# Fitting a helical minibinder to a head decoration protein

How can a helical binder cover a surface of strands and loops where oily side chains lie beside charged ones? Burying the oily groups is generally favorable, but taking water from a charge is costly unless a partner replaces it. This site on a head decoration protein from Actinomycetes poses that problem.

Target sequence: MTLTLTPQAPMDPPSFTTDPDGFEVPAFNTQSPHAGKVQSGTQAGSDTPTRYVKVAGVDRPVLAAGLHIPVGAPIPVASEQRGQATEYVVSGLGQADDPALLNRRYMVVGVPAKSFATARRLDVIQL

Starting binder, 94 residues: SRQRRVLRKILSNLAELLEMALKGESDKKLLKVLNQMMKYVAQIPDKELRQKLKRYGNKLEKAIKDDDGSKEAKAKIRRFIAKILVFANFNYNQ

All structures and binding effects here are computed predictions, not measurements. Each mutant carries substitutions in the binder and is compared with the current lead, initially the starting design.

## 1. What does E19R + K59N + F80D + F90V do?

Binder Lys59 lies against target Gly22 and Phe23, Phe80 against target Asp21 and Phe23, and Phe90 against target Pro14 and Phe16. Binder Glu19 has no steady partner.

The mutant is predicted to bind far worse and cannot be placed reliably. Losing two aromatic rings and putting an acid beside target Asp21 may both hurt.

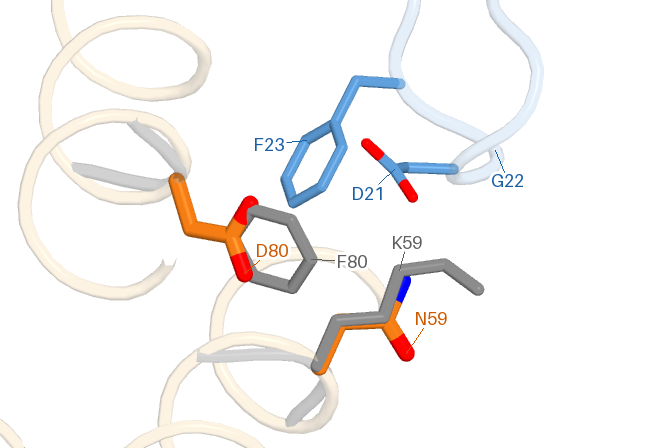
K59N + F80D overlaid on the earlier pose near target Asp21, Gly22 and Phe23, with old side chains gray, new ones orange and target residues blue. In every panel, a dashed line is a polar contact in that particular model; the text counts only contacts that most of the models share.

## 2. How does L18W + Y56L fare?

Binder Leu18 makes no lasting contact, while Tyr56 rests on target Phe23 and hydrogen-bonds to the backbone of target Glu24.

Predicted binding is far worse, with no dependable pose. Leucine may replace the ring poorly, or the bulky tryptophan may disturb the fold.

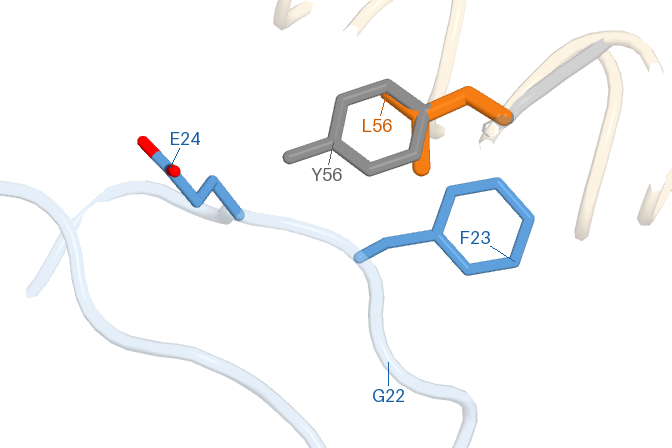
Y56L overlaid on the earlier pose, with target Gly22, Phe23 and Glu24.

## 3. What follows from F80I + I84V + F90D?

In helix 4, binder Phe80 and Ile84 meet target Phe23, and binder Phe90 covers target Pro14 and Phe16.

This mutant is predicted to bind worse. Binder Ile80 and Val84 still reach target Phe23, but Asp90 turns to target Gln81 and Arg82, and the shifted binder loses packing against target Glu24 and Pro26. An acid probably suits the nonpolar patch poorly.

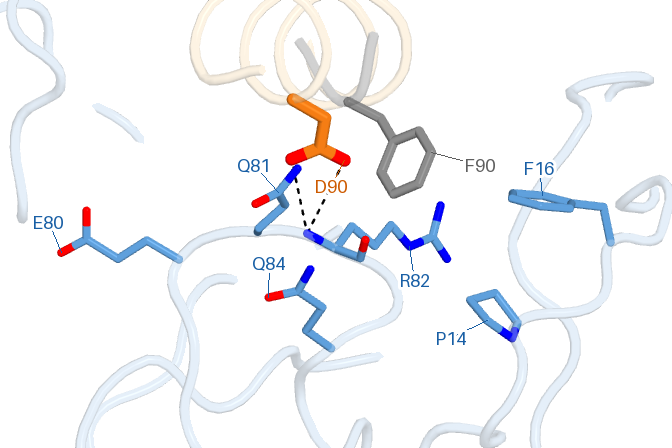
F90D with target Pro14, Phe16, Gln81 and Arg82.

## 4. Does A15G + L18V + L22V + Y56F change binding?

In helix 1, binder Ala15 grazes target Val58, while binder Leu18 and Leu22 lack steady partners. Binder Tyr56 engages target Phe23 and Glu24.

Predicted binding is about the same, and the current lead stays. Binder Val18 reaches target Val58, and Val22 target Pro61. Binder Phe56 keeps the ring packing, suggesting that the lost hydrogen bond is dispensable or compensated.

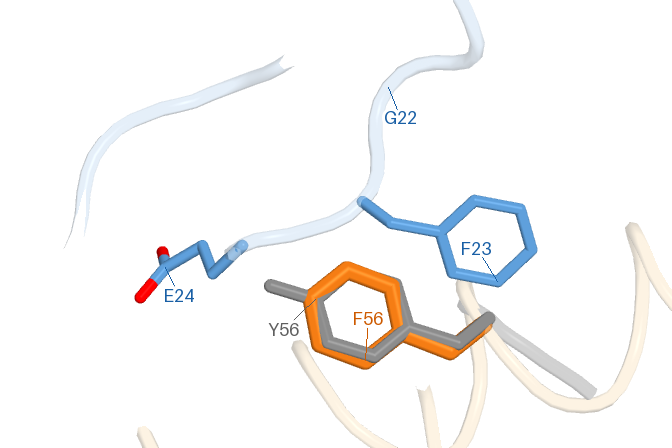
Y56F with target Gly22, Phe23 and Glu24.

## 5. What happens with F80L + L85K?

Binder Phe80 sits against target Asp21 and Phe23, whereas binder Leu85 has no regular contact.

The mutant is predicted to bind far worse, and its placement is uncertain. A charge at position 85 might upset the helical bundle, though its effect cannot be separated from removing the ring.

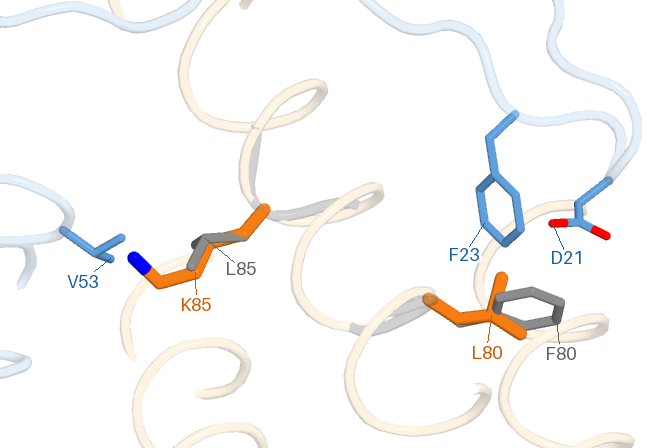
F80L + L85K overlaid on the earlier pose, with target Asp21, Phe23 and Val53.

## 6. How does A15G + K52R + L85M + V86W compare?

Binder Ala15 brushes target Val58, Lys52 forms a salt bridge with target Glu24, and Val86 touches target Pro26 and Arg82. Binder Leu85 is unengaged.

Predicted binding hardly changes, so nothing is kept. Binder Arg52 preserves the bridge, Met85 meets target Arg60, and Trp86 adds target Phe16, Val25 and a hydrogen bond to the Arg82 backbone. Binder Phe90 loses target Pro14, perhaps offsetting these gains.

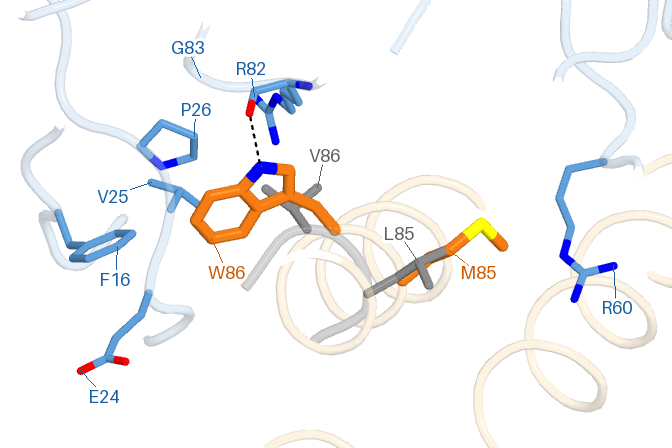
V86W + L85M with target Phe16, Val25, Pro26, Arg60 and Arg82.

## 7. What comes of K59R + L85P + V86M + F87Y?

Binder Lys59 contacts target Gly22 and Phe23, Val86 target Pro26 and Arg82, and Phe87 target Glu24. Binder Leu85 has no steady partner.

This combination is predicted to bind far worse, and no reliable pose emerges. Proline is the natural suspect, since it lacks the backbone hydrogen-bond donor that helix 4 would use.

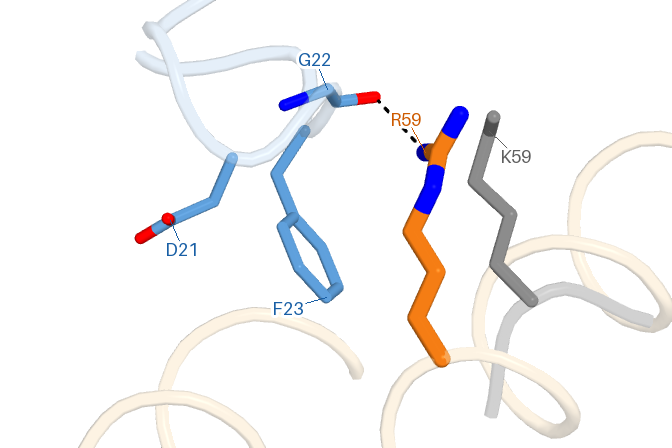
K59R with target Asp21, Gly22 and Phe23.

## 8. What is the effect of S12K + Y56F?

Binder Ser12 makes no consistent contact, and Tyr56 meets target Phe23 and the Glu24 backbone.

The mutant is predicted to bind about as well as the current lead, which stays. Binder Phe56 lies against target Phe23 and Glu24, Lys12 reaches target Val58, and Glu19 reaches target Tyr52. These additions apparently bring little net benefit.

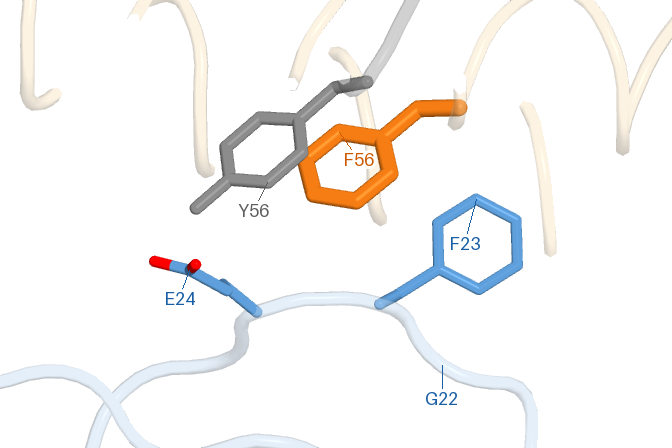
Y56F beside target Gly22, Phe23 and Glu24.

## 9. What does S12D + L22E + Y56F do?

Neither Ser12 nor Leu22 of the binder steadily touches the target, while Tyr56 engages target Phe23 and Glu24.

Predicted to bind better, this mutant becomes the current lead. The pose shifts, bringing binder Leu85 onto target Ala56 and Phe87 onto target Phe16. Earlier mutants containing Y56F brought no gain, which points toward the acids. Neither acid has a steady partner, however, so contacts do not explain their role.

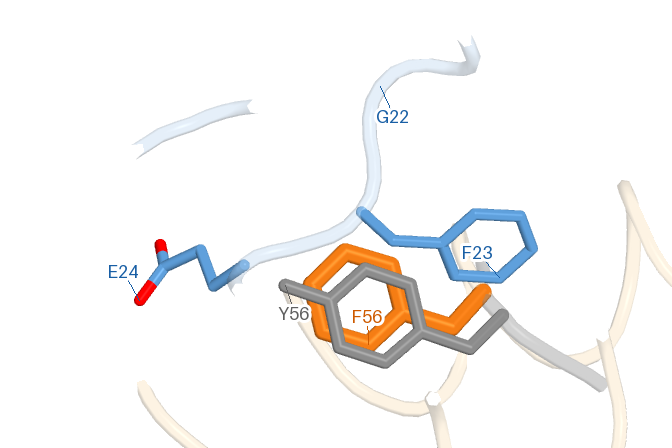
Y56F near target Gly22, Phe23 and Glu24.

## 10. Does L11I + I84M make a difference?

Binder Leu11 has no lasting contact, and Ile84 leans on target Phe23.

The pair is predicted to bind better and is carried forward. Binder Met84 still meets target Phe23, Ile11 of the binder remains unengaged, and binder Asn89 loses a hydrogen bond to target Gln81. Flexible methionine may fit the ring more closely, but the contacts leave the gain unexplained.

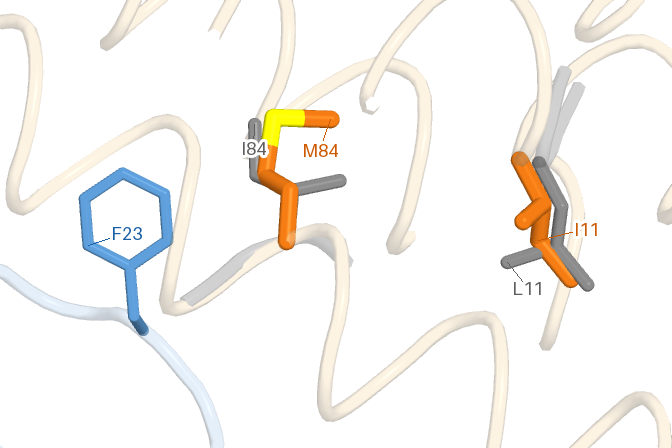
I84M + L11I with target Phe23.

## 11. How does A15L + M20L + N89I + N91F fare?

Binder Ala15 now skims target Gly57, and Asn89 touches target Ala56. Binder Met20 and Asn91 lack steady partners.

Predicted binding is better, making this the current lead. In a shifted pose, binder Leu15 meets target Val55 and Arg60, and Ile89 meets target Val55 and Met107. Binder Arg8 and Ile11 engage target Ala56, and Asp12 forms a salt bridge with target Arg60. Binder Leu20 and Phe91 remain unengaged. Burying target Val55 plausibly helps, although no substitution is isolated.

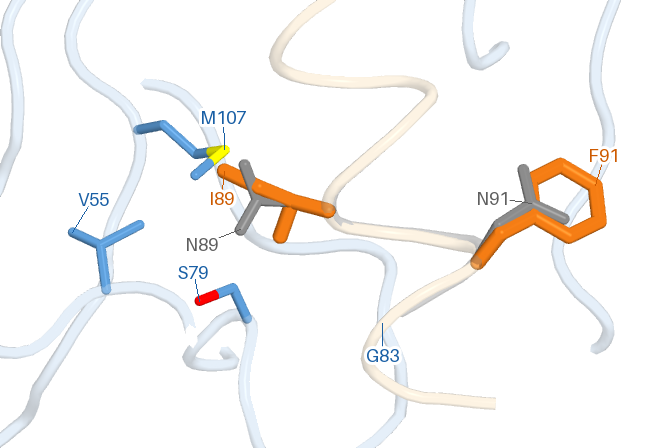
N89I + N91F with target Val55 and Met107, the old binder overlaid on the new pose.

## 12. What happens with I11F + V86H?

Binder Ile11 rests on target Ala56, and Val86 on target Pro26 and Leu127.

The mutant is predicted to bind far worse. Binder His86 hydrogen-bonds to target Arg82, but binder Phe11 finds no steady partner, and helix 1 loses contacts with target Val55, Ala56 and Arg60 as the pose shifts. Position 86 accepted tryptophan in an earlier design, so bulk at 11 may be the problem.

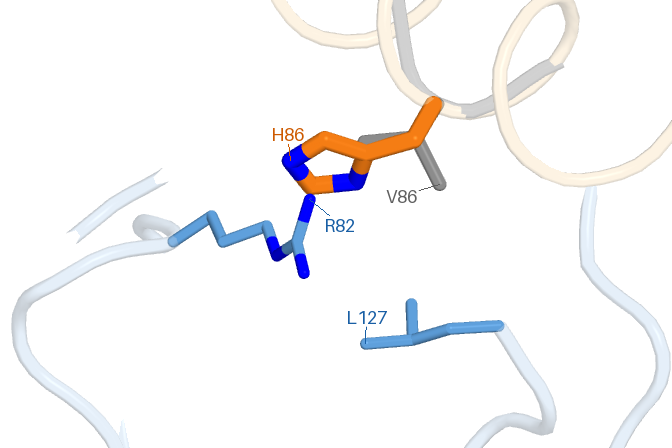
V86H with target Arg82 and Leu127, the old binder overlaid on the new pose.

## 13. What follows from I11R + L15M?

Together, binder Ile11 and Leu15 cover target Val55, Ala56 and Arg60.

Predicted binding is worse. Binder Arg11 has no steady contact, and Met15 moves to target Gly57. In the shifted pose, helix 4 gains some packing, but helix 1 loses its hydrogen bond to target Ala56 and its bridge to target Arg60. The longer side chains may seat it poorly.

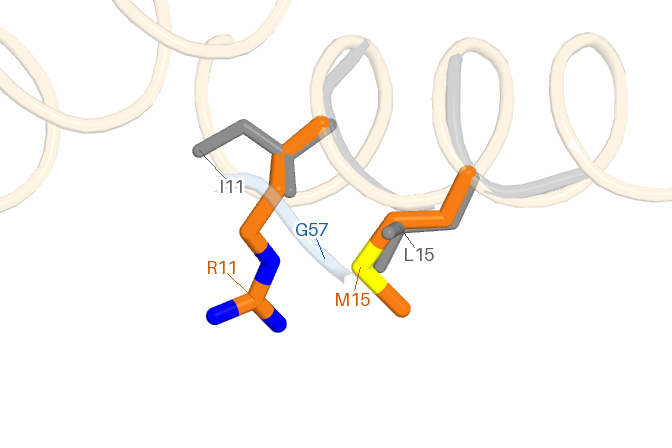
L15M + I11R with target Gly57, the old binder overlaid on the new pose.

## 14. How does F80S + F87M + F90Y compare?

Binder Phe80 touches target Asp21 and Phe23, Phe87 target Phe16 and Glu24, and Phe90 target Pro14, Phe16, Gly83 and Gln84.

Predicted binding is essentially unchanged, and the current lead stays. Binder Ser80 still meets target Phe23, while binder Met87 and Tyr90 retain target Phe16. Binder Lys76 replaces Lys83 in bridging to target Asp21. Keeping both target rings covered may be enough.

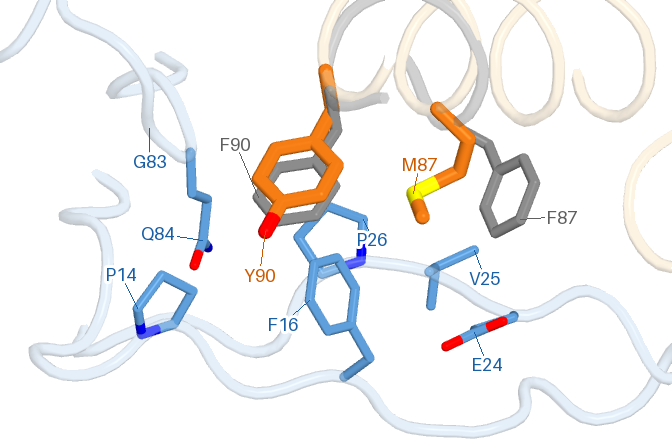
F90Y + F87M with target Pro14, Phe16, Pro26 and Gly83.

## 15. What is the effect of E22D + A82L + F90M?

Binder Glu22 lies against target Leu63, Ala82 against target Leu127, and Phe90 over the patch around target Phe16.

This mutant is predicted to bind far worse, with no trustworthy placement. Leucine could crowd target Leu127, or methionine could cover the patch less well than a ring.

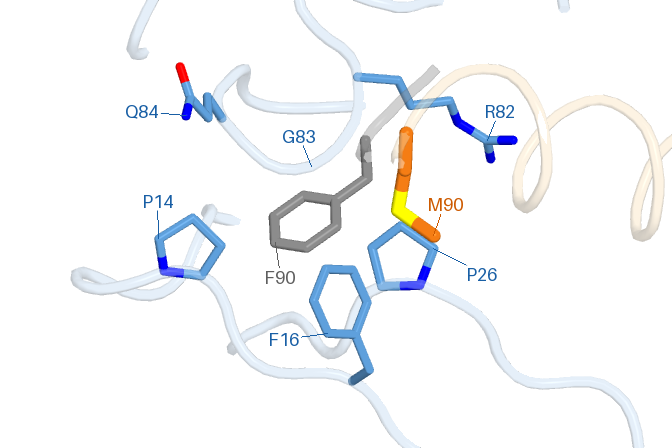
F90M with target Pro14, Phe16, Gly83 and Gln84.

## 16. What comes of E22I + F56L + F87A?

Binder Glu22 contacts target Leu63, Phe56 target Phe23 and Glu24, and Phe87 target Phe16 and Glu24.

Binding is predicted to be far worse, and the pose is unresolved. Removing both rings probably strips too much packing from the target's strands.

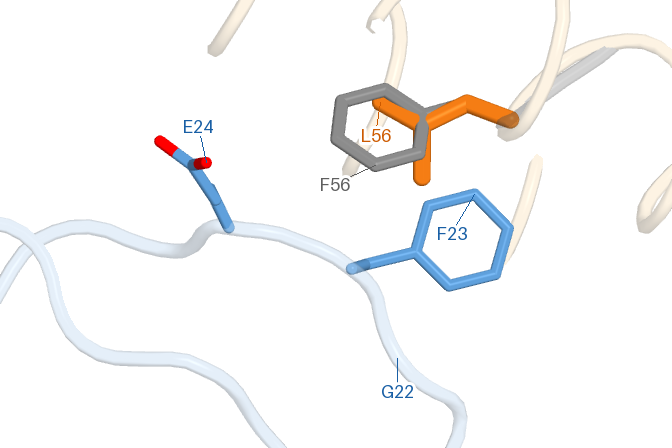
F56L overlaid on the earlier pose, with target Gly22, Phe23 and Glu24.

## What does this target want from a binder?

The best design is mutant 11, which carries L11I + S12D + A15L + M20L + L22E + Y56F + I84M + N89I + N91F and is predicted to bind far better than the start.

Final binder: SRQRRVLRKIIDNLLELLELAEKGESDKKLLKVLNQMMKYVAQIPDKELRQKLKRFGNKLEKAIKDDDGSKEAKAKIRRFIAKMLVFAIFFYNQ

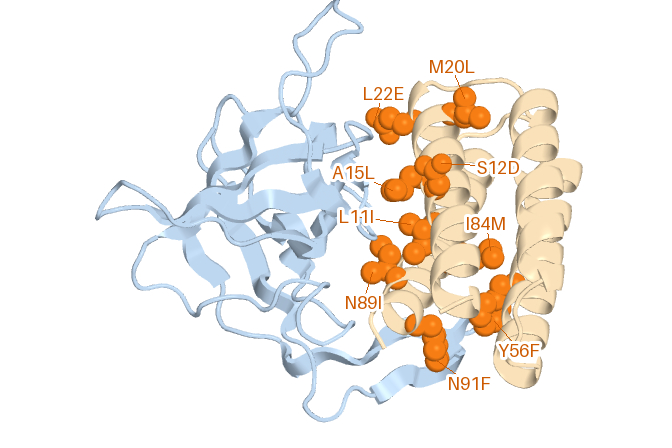
The final complex, with the target pale blue, the binder pale orange and side chains that differ from the start as orange spheres.

The predictions favor nonpolar cover for three patches. Target Phe23 takes an aromatic ring at binder position 56, with methionine at 84. Target Phe16 takes an aromatic ring at binder position 90 and phenylalanine or methionine at 87. Target Val55 and Ala56 take branched aliphatic side chains at binder positions 11, 15 and 89.

Complementary charges border these patches in the model. Binder Lys52 pairs with target Glu24, binder Arg79 and Lys83 with the target's Asp19 and Asp21 cluster, and binder Asp12 with target Arg60.

The predictions disfavor mutants with leucine at binder position 56, a nonaromatic residue at 90, phenylalanine or arginine at 11, or lysine or proline at 85. Because substitutions always came in groups, each of these preferences remains an inference.